The target is a DsbA family protein from Streptomycetaceae, possibly a single domain of it: MIEGSLPRLEFWCELQCPDCRTALDDVRELRARYGDALPIELRHFPLEKHKHAYAAAEAAEEAFAQGLGWPFVEALLARVEDLSARGTEVLLEVAREVGVDPEEVDTALVDGRHMLTVDADQAEGRAIGVKGTPTYVIAGQRFDGGQSQDGLLERLVAAVEAAGAAGATRTA

The starting design is a 64-residue minibinder: MSSEERREFRRNKKRNLERLLETMARVEGEVAQATDPQERRRREAKLKKVIKKIREVRRQLRQS

Backbone model:
């Protein structure tokens, strides 16, 4: 039964972005508050200025395919400076650290199996007005989370609650 | 394709090519260091795939 679930929160993220590392605190708090009732989806928006962001998104997609996507994303963002300095080497190290098969990550980066997913996210992000990361989207509302703005978590909670109330009314 | 989309495509392909060249160098070293014949064969097969992908990306850049 999927009736009564909250709408998906989209976390528009770039894995070479230090602000996205900071944003994980809010993501963790939302998870603690809502648990499985609030699906949180990583959406890729690699920024032009970050050389390794695209490859990091591909590696994250492979980690998700292996069922360890969020552990990989959190561990990688914790090492954003290492990623900036060493690139692909760090992606394989993080994969190993969290239990993602690093050989399969390496293979995925070579064959490009996840490039279409990353490209599609980036194009959709542009189409809906994402300009930077982190950006949150829920129920058609976009929230800019850059530089850890005061009150952002409270506004996200309000948006989640409002979306849940609207869904319950519509279902009836 | 818009001019912006074409520039983004080319940028992404150039960065992909750089990564593939780095991977090729690493895997070449892994082939040279492998002591288990089955592992060496696996690394050699990977190297062939990397080289093939490099050729493909170079062609895409020439055509873009």
């Amino acid at each position: 039964m999927i009736e009564g679930s909250l709408p998906r929160l989209e976390f528009w993220c770039e894995l070479q972005c230090p602000d996205c590392r900071t944003a994980l605190d809010d993501v963790r708090e939302l998870r603690a508050r809502y648990g499985d009732a609030l699906p949180i989806e990583l959406r890729h928006f690699p920024l032009e200025k970050h050389k390794h962001a695209y490859a990091a998104a591909e590696a994250a997609e492979e980690a998700f395919a292996q069922g360890l996507g969020w552990p990989f994303v959190e561990a990688l963002l914790a090492r954003v400076e290492d990623l900036s300095a060493r690139g692909t080497e760090v992606l394989l190290e993080v994969a190993r650290e969290v239990g993602v098969d690093p050989e399969e990550v390496d293979t995925a980066l070579v064959d490009g199996r996840h490039m279409l997913t990353v490209d599609a996210d980036q194009a959709e992000g542009r189409a809906i007005g994402v300009k930077g990361t982190p950006t949150y989207v829920i129920a058609g509302q976009r929230f800019d989370g850059g530089q850890s703005q005061d009150g952002l978590l409270e506004r996200l909670v309000a948006a989640v609650e409002a979306a849940g109330a609207a869904g319950a009314t519509r279902t009836a | 394709m818009s001019s912006e989309e074409r520039r983004e495509f080319r940028r992404n392909k150039k960065r992909n090519l750089e990564r593939l060249l780095e991977t090729m160098a690493r895997v070449e070293g892994e082939v040279a260091q492998a002591t288990d014949p089955q592992e060496r064969r696996r690394r050699e097969a990977k190297l062939k795939k990397v080289i093939k992908k490099i050729r493909e990306v170079r062609r895409q850049l020439r055509q873009s």

The site includes a target loop carrying P46, L47, E48 and K51, and a helix carrying Y54, A55 and E58. Further helical stretches of the target present nonpolar L109, V110 and M115 among polar D106, D119, Q122 and R126. Helix 1 of the binder runs across the site, while helix 2 meets it around target E103, D106 and V110.

All structures and effects on binding described here are computed predictions, and none has been measured in a laboratory. Each design is made from, and compared with, the best one so far, called the reference. The starting design is the first reference.

## Design 1: R26→H

Binder R26, on helix 1, forms a salt bridge with target D106. Replacing it with histidine is strongly disfavored by the calculation, which finds no reliable placement for the binder. Histidine is shorter and mostly uncharged, so it probably cannot maintain the pairing with aspartate.

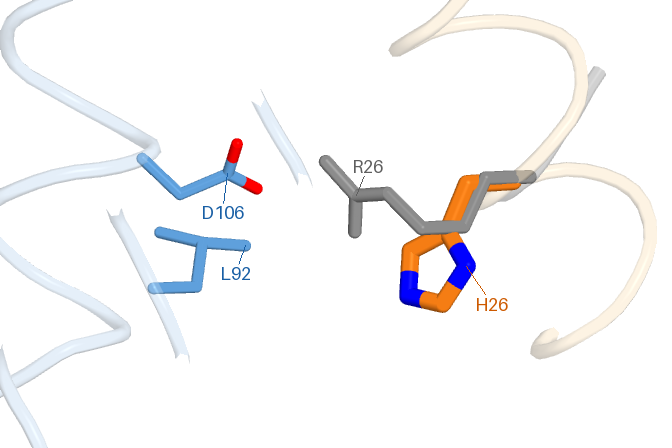
R26→H, overlaid on the reference pose near target L92 and D106, with the old side chain in gray, the new one in orange and target residues in blue. These views use one predicted model apiece and draw its polar contacts as dashes; some don't hold up in repeat predictions, and the text doesn't count them.

## Design 2: L20→I and R43→K

Binder L20 rests against target V110, and binder R43 pairs with target E103. With isoleucine and lysine in their places, the design ranks far worse, and its position on the target is uncertain. Both substitutions keep the chemical class, so branching or reach may matter, but their effects cannot be separated.

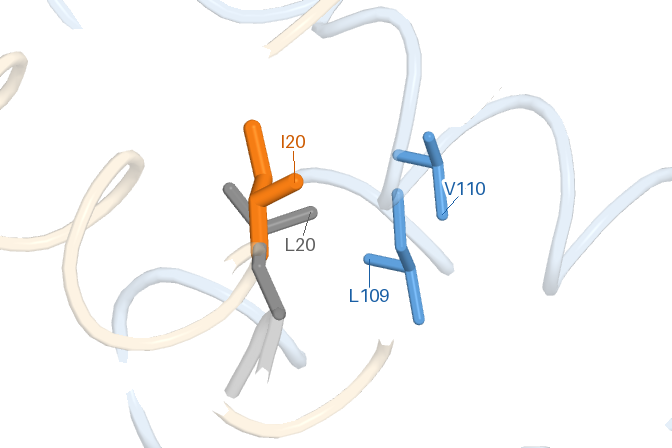
L20→I beside target L109 and V110.

## Design 3: R26→K and K46→Y

Both original binder residues form salt bridges with target D106, and K46 also reaches target E103. This design is much less likely to bind, by the model, and yields no dependable complex. Tyrosine removes a positive charge and lysine offers fewer hydrogen bonds than arginine, either of which could loosen the hold on this acidic patch.

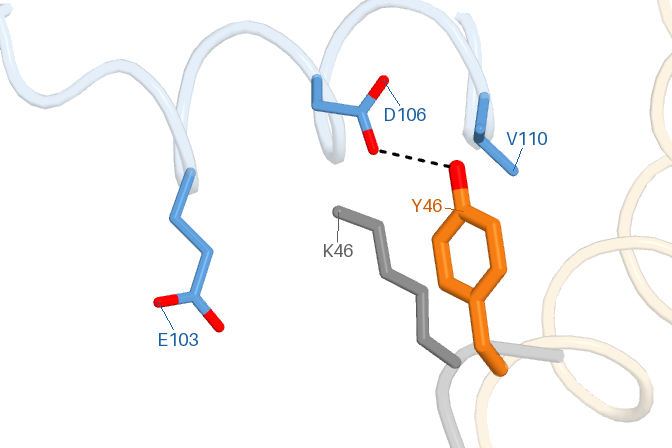
K46→Y with target E103, D106 and V110.

## Design 4: E8→Q

Binder E8, early in helix 1, makes a salt bridge with target R126. With glutamine there, the design is expected to be a much stronger binder and becomes the reference.

Q8 lies against target Q122 and R126. Elsewhere, binder N12 gains a hydrogen bond to target Q122, binder N16 meets target M115, and binder K53 bonds to the backbone of target D111. The salt bridge from binder E18 to target K51 is lost. Target E48 is near position 8, so removing the negative charge may relieve repulsion and let the helix settle.

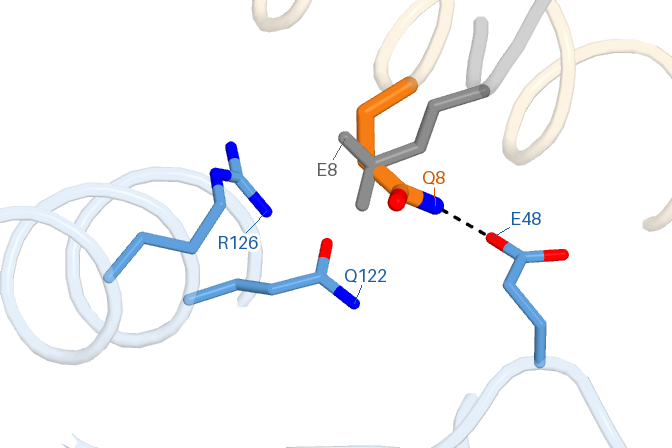
E8→Q among target E48, Q122 and R126.

## Design 5: Q8→E and N16→Q

Binder Q8 touches target Q122 and R126, while binder N16 touches target M115. Restoring glutamate at 8 and lengthening the amide at 16 is predicted to be very harmful.

Q16 still reaches M115. The salt bridges from binder E8 to target R126 and binder E18 to target K51 return, and binder N12 loses its bond to Q122. This reverses much of design 4, making the charge at position 8 a likely cause, although Q16 may contribute.

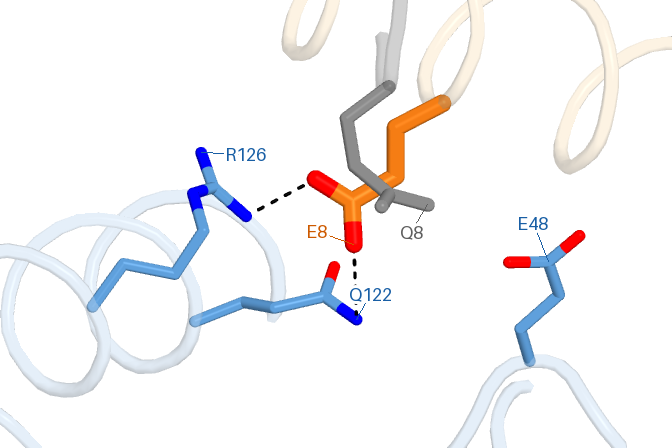
Q8→E among target E48, Q122 and R126.

## Design 6: E22→V

In the reference, binder E22 on helix 1 pairs with target K51. The valine design ranks worse. V22 makes no lasting contact with the target, and a new salt bridge from binder E4 to target R126 apparently does not compensate. A short nonpolar side chain is probably a poor partner for the lysine.

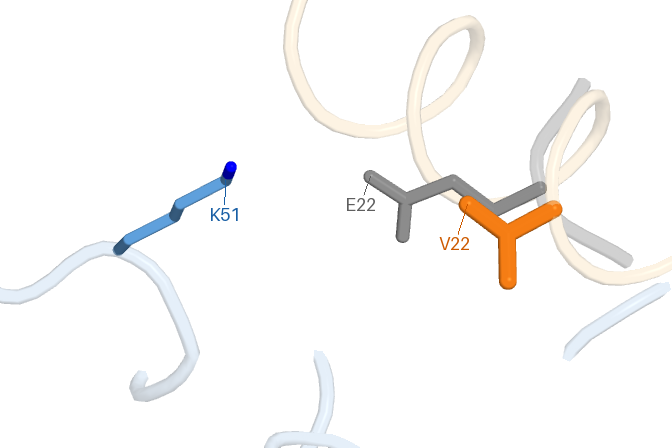
E22→V and target K51.

## Design 7: Q8→T and V50→F

Binder Q8 contacts target Q122 and R126, and binder V50, on helix 2, sits against target V110. The calculation heavily disfavors this pair of substitutions and does not settle on a binding mode. Threonine may be too short for the contacts of Q8, or phenylalanine too bulky beside V110.

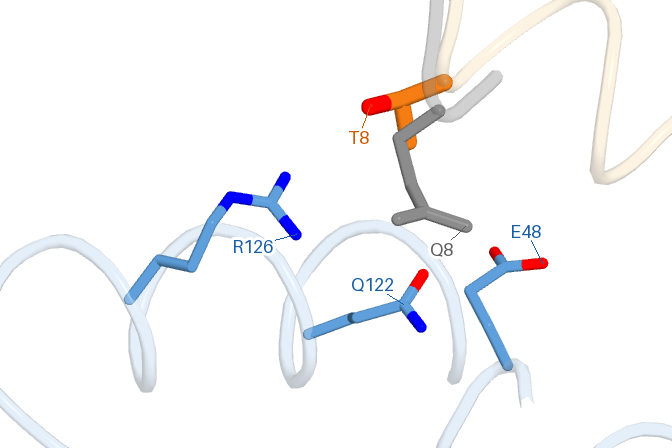
Q8→T, overlaid on the reference pose, with target E48, Q122 and R126.

## Design 8: F9→D and L20→V

Binder F9 only grazes target D119, while binder L20 contacts target V110. The substituted design is expected to be a far weaker binder, with no trustworthy structure for the complex. An aspartate could repel D119, and valine could fall short of V110. Neither is tested alone.

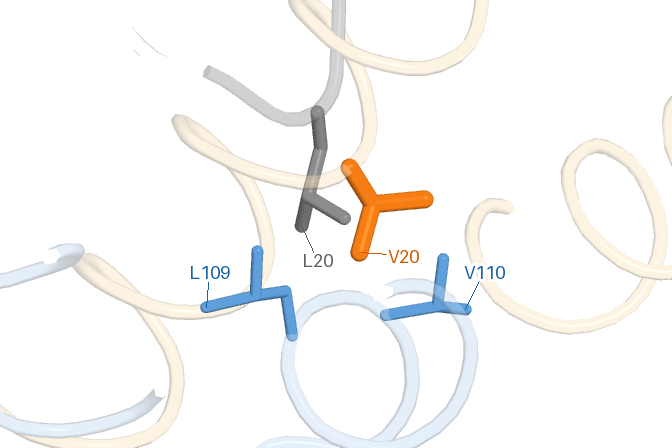
L20→V beside target L109 and V110.

## Design 9: Q8→A and N12→F

Binder Q8 lies along target Q122 and R126. Binder N12, a turn further on, touches target Y54 and hydrogen bonds to target D119 and Q122. Together the substitutions are predicted to be harmful.

A8 just brushes target E48, and F12 keeps the Y54 contact but cannot make the hydrogen bonds. The contacts that binder N16 and K53 gain in design 4 also disappear, suggesting that the seating of that design is disturbed.

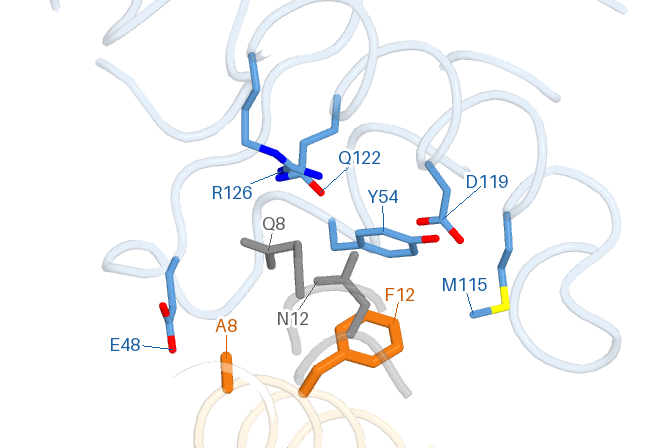
N12→F and Q8→A with target E48, Y54, M115, D119, Q122 and R126.

## Design 10: Q8→E and N12→F

Phenylalanine again replaces binder N12 beside target Y54, D119 and Q122, while glutamate replaces Q8 beside target Q122 and R126. The design is less likely to bind, by the model.

E8 pairs with R126 but sits close to the like charge of target E48. F12 touches Y54 without hydrogen bonding, and binder N16 and K53 again lose their contacts. The resemblance to design 9 could reflect either the phenylalanine or the absence of Q8.

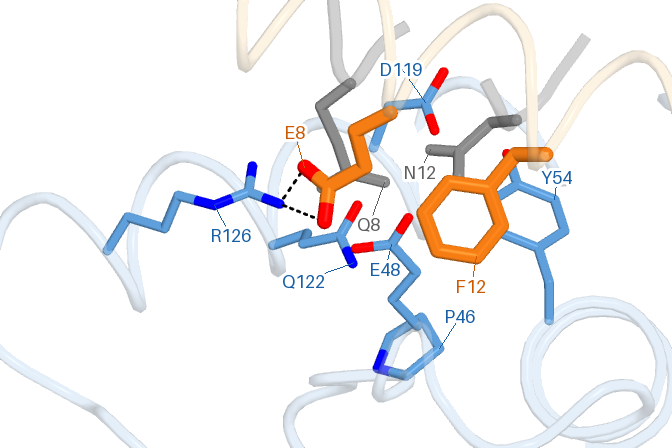
N12→F and Q8→E with target P46, E48, Y54, D119, Q122 and R126.

## Design 11: R11→A and N12→M

Binder R11 forms a salt bridge with target E48, and binder N12 contacts target Y54, D119 and Q122. With alanine and methionine the design ranks better, and both substitutions are carried forward.

The binder shifts on the target. A11 still touches E48, and M12 lies against target P46 and Y54. Binder K13 gains a salt bridge to D119 and a hydrogen bond to Y54, and binder E5 meets target R126. Binder Q8, R19 and L20 leave target Q122, A55 and V110, respectively. Flexible methionine may suit the proline and tyrosine rings, and the small alanine may allow the shift, but the credit belongs to the pair.

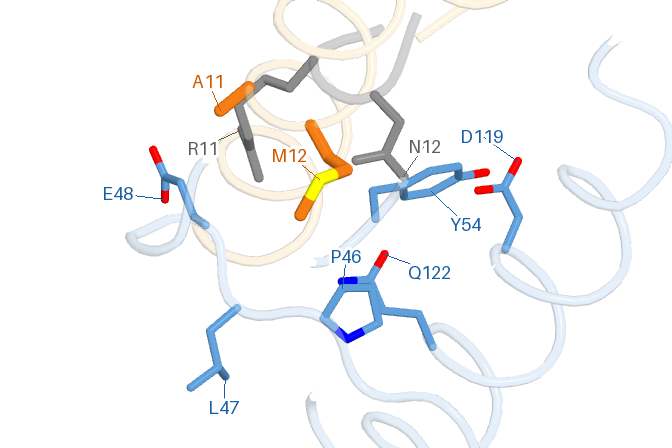
N12→M and R11→A with target P46, L47, E48, Y54, D119 and Q122.

## Design 12: R15→Q and K46→R

Binder R15 hydrogen bonds to the backbone of target E48 and leans on target K51. Binder K46 pairs with target D106 and touches target V110. The two substitutions are favored by the calculation, giving a new reference.

Q15 keeps the backbone bond and rests against E48. R46 keeps both lysine contacts and adds a hydrogen bond to target T107. Binder V27 now reaches V110, while binder K13 loses its bond to target Y54. The gain may come from arginine's wider hydrogen bonding, from removing a positive charge beside K51, or from both.

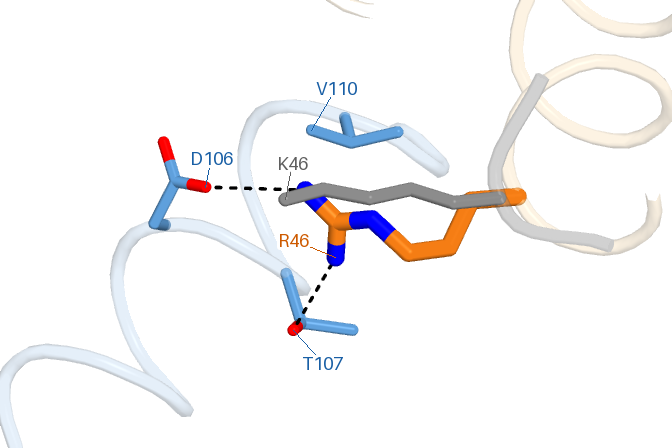
K46→R with target D106, T107 and V110.

## Design 13: K13→L and E18→F

Binder K13 makes a salt bridge with target D119, whereas binder E18 has no consistent partner. Making both nonpolar is predicted to be very harmful, and the binder can no longer be placed reliably. Loss of the D119 pairing is a plausible cause, though an effect of F18 cannot be excluded.

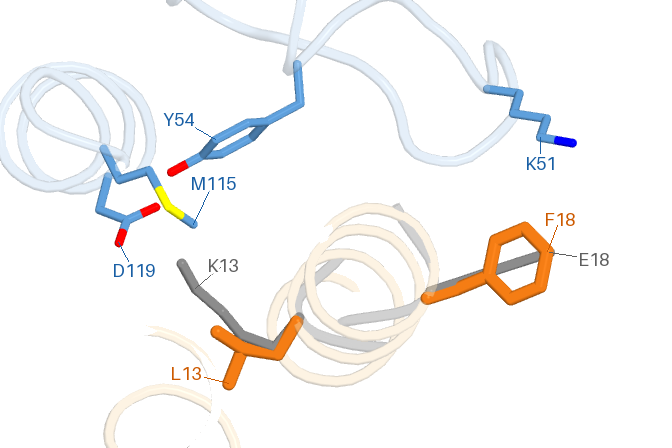
K13→L and E18→F, overlaid on the reference pose, with target K51, Y54, M115 and D119.

## Design 14: Q8→D and K13→I

In this reference, binder Q8 only skims target R126, and binder K13 pairs with target D119. The design with aspartate and isoleucine ranks far worse.

D8 forms a salt bridge with R126, while I13 finds no stable contact. The binder moves, bringing M12 from target P46 to D119 and Q15 onto target Y54 and Q122. Binder E5 and A11 lose R126 and target E48, respectively. K13 may be needed to hold the helix in register, and an acid at 8 may again be a liability.

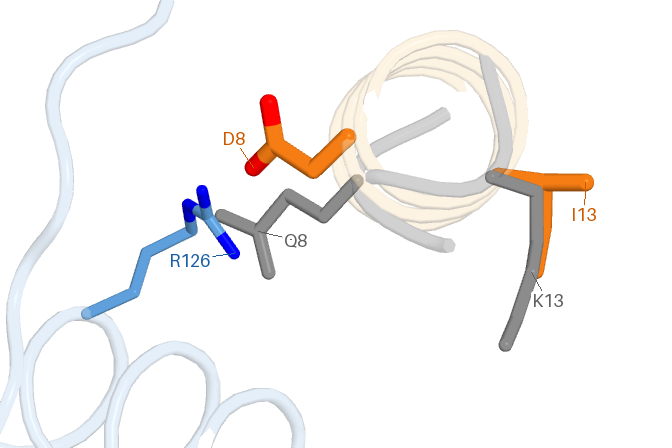
Q8→D and K13→I with target R126, the reference binder overlaid on the new pose.

## Design 15: M12→W

Binder M12 nestles among target P46, L47, E48 and Y54. With tryptophan, the design is much less likely to bind, by the model.

W12 trades L47 for target Q122. Binder E5 and A11 lose their contacts with target R126 and E48, and binder R19 loses a hydrogen bond to the backbone of target L109. Losses spread along the helix suggest that the large, rigid ring keeps it from lying close.

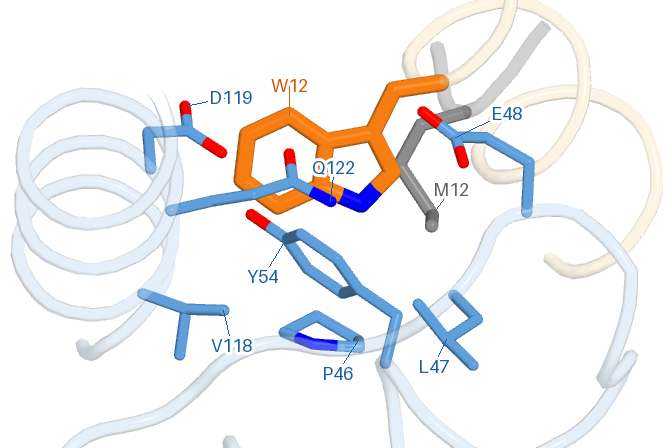
M12→W among target P46, L47, E48, Y54, V118, D119 and Q122.

## Design 16: Q8→A and K13→L

Alanine replaces binder Q8, in glancing contact with target R126, and leucine replaces binder K13, the partner of target D119. The calculation strongly disfavors the design and gives no convincing complex. Every design that removes K13 falls sharply, which points to its salt bridge, although each carries a second substitution.

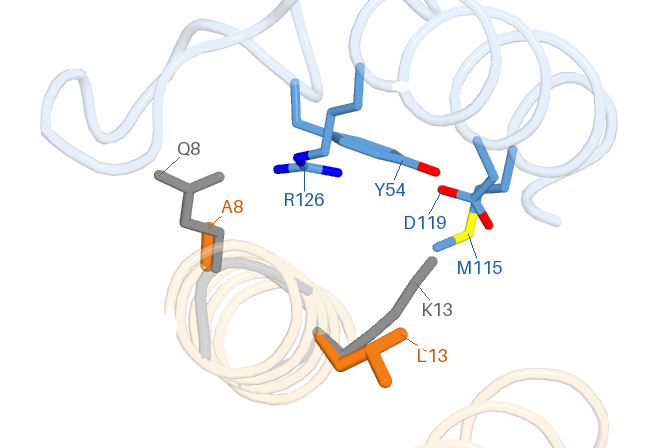
K13→L and Q8→A, overlaid on the reference pose, with target Y54, M115, D119 and R126.

## Design 17: N16→Y

Binder N16 sits against target Y54 and M115. The tyrosine design is expected to be a weaker binder.

Y16 keeps both contacts and hydrogen bonds to target E58, while binder K53 and Q60 gain interactions with target G112 and M115. However, binder Q15, L20 and V27 lose their packing against target E48, M115 and V110, respectively. The ring seems to win local contacts at the expense of the wider fit.

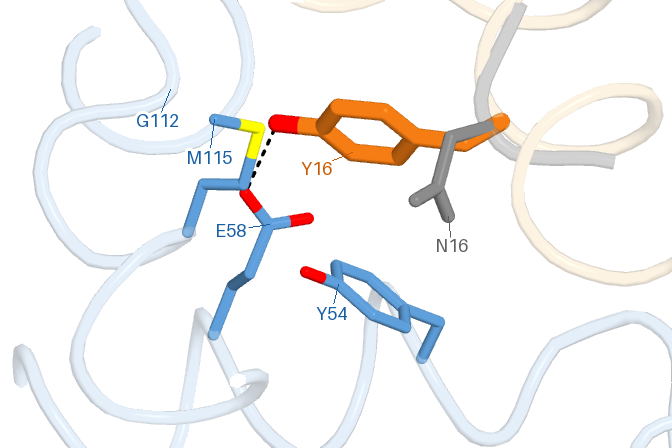
N16→Y with target Y54, E58, G112 and M115.

## The best design

Design 12 is the best overall and ranks far better than the start. It carries E8→Q, R11→A, N12→M, R15→Q and K46→R, and its interface is predicted with confidence.

Its sequence is: MSSEERRQFRAMKKQNLERLLETMARVEGEVAQATDPQERRRREARLKKVIKKIREVRRQLRQS

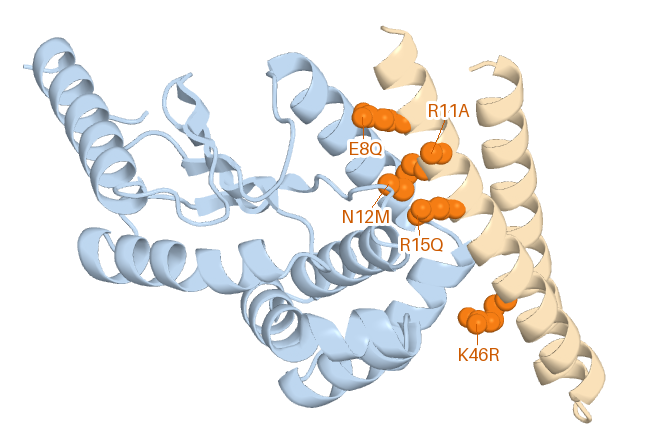
The whole final complex, with the target in pale blue, the binder in pale orange and the side chains that differ from the start as orange spheres.

## What this target wants

The predictions favor a binder whose first helix lies close along the target loop and Y54. They prefer neutral glutamine at binder position 8, the only gain traced to a single substitution. They also favor flexible, nonpolar methionine at 12 together with alanine at 11, lysine at 13 for target D119, and modest amides at 15 and 16. Binder R19 engages target E58 and L109, and an acid at 22 is preferred to valine.

Further along, the predictions favor arginines at binder positions 26 and 46 facing target D106. Binder L20 covers target M115, and binder T23, V27 and V50 surround target V110.

The calculations argue against tryptophan at 12, tyrosine at 16 and histidine at 26. With less certainty, because the substitutions come in pairs, they also argue against nonpolar residues at 13, β-branched residues at 20 and aromatic rings at 46 or 50. An added salt bridge or hydrogen bond is no guarantee of a better prediction, since acids at 8 and tyrosine at 16 each supply one in designs that rank worse.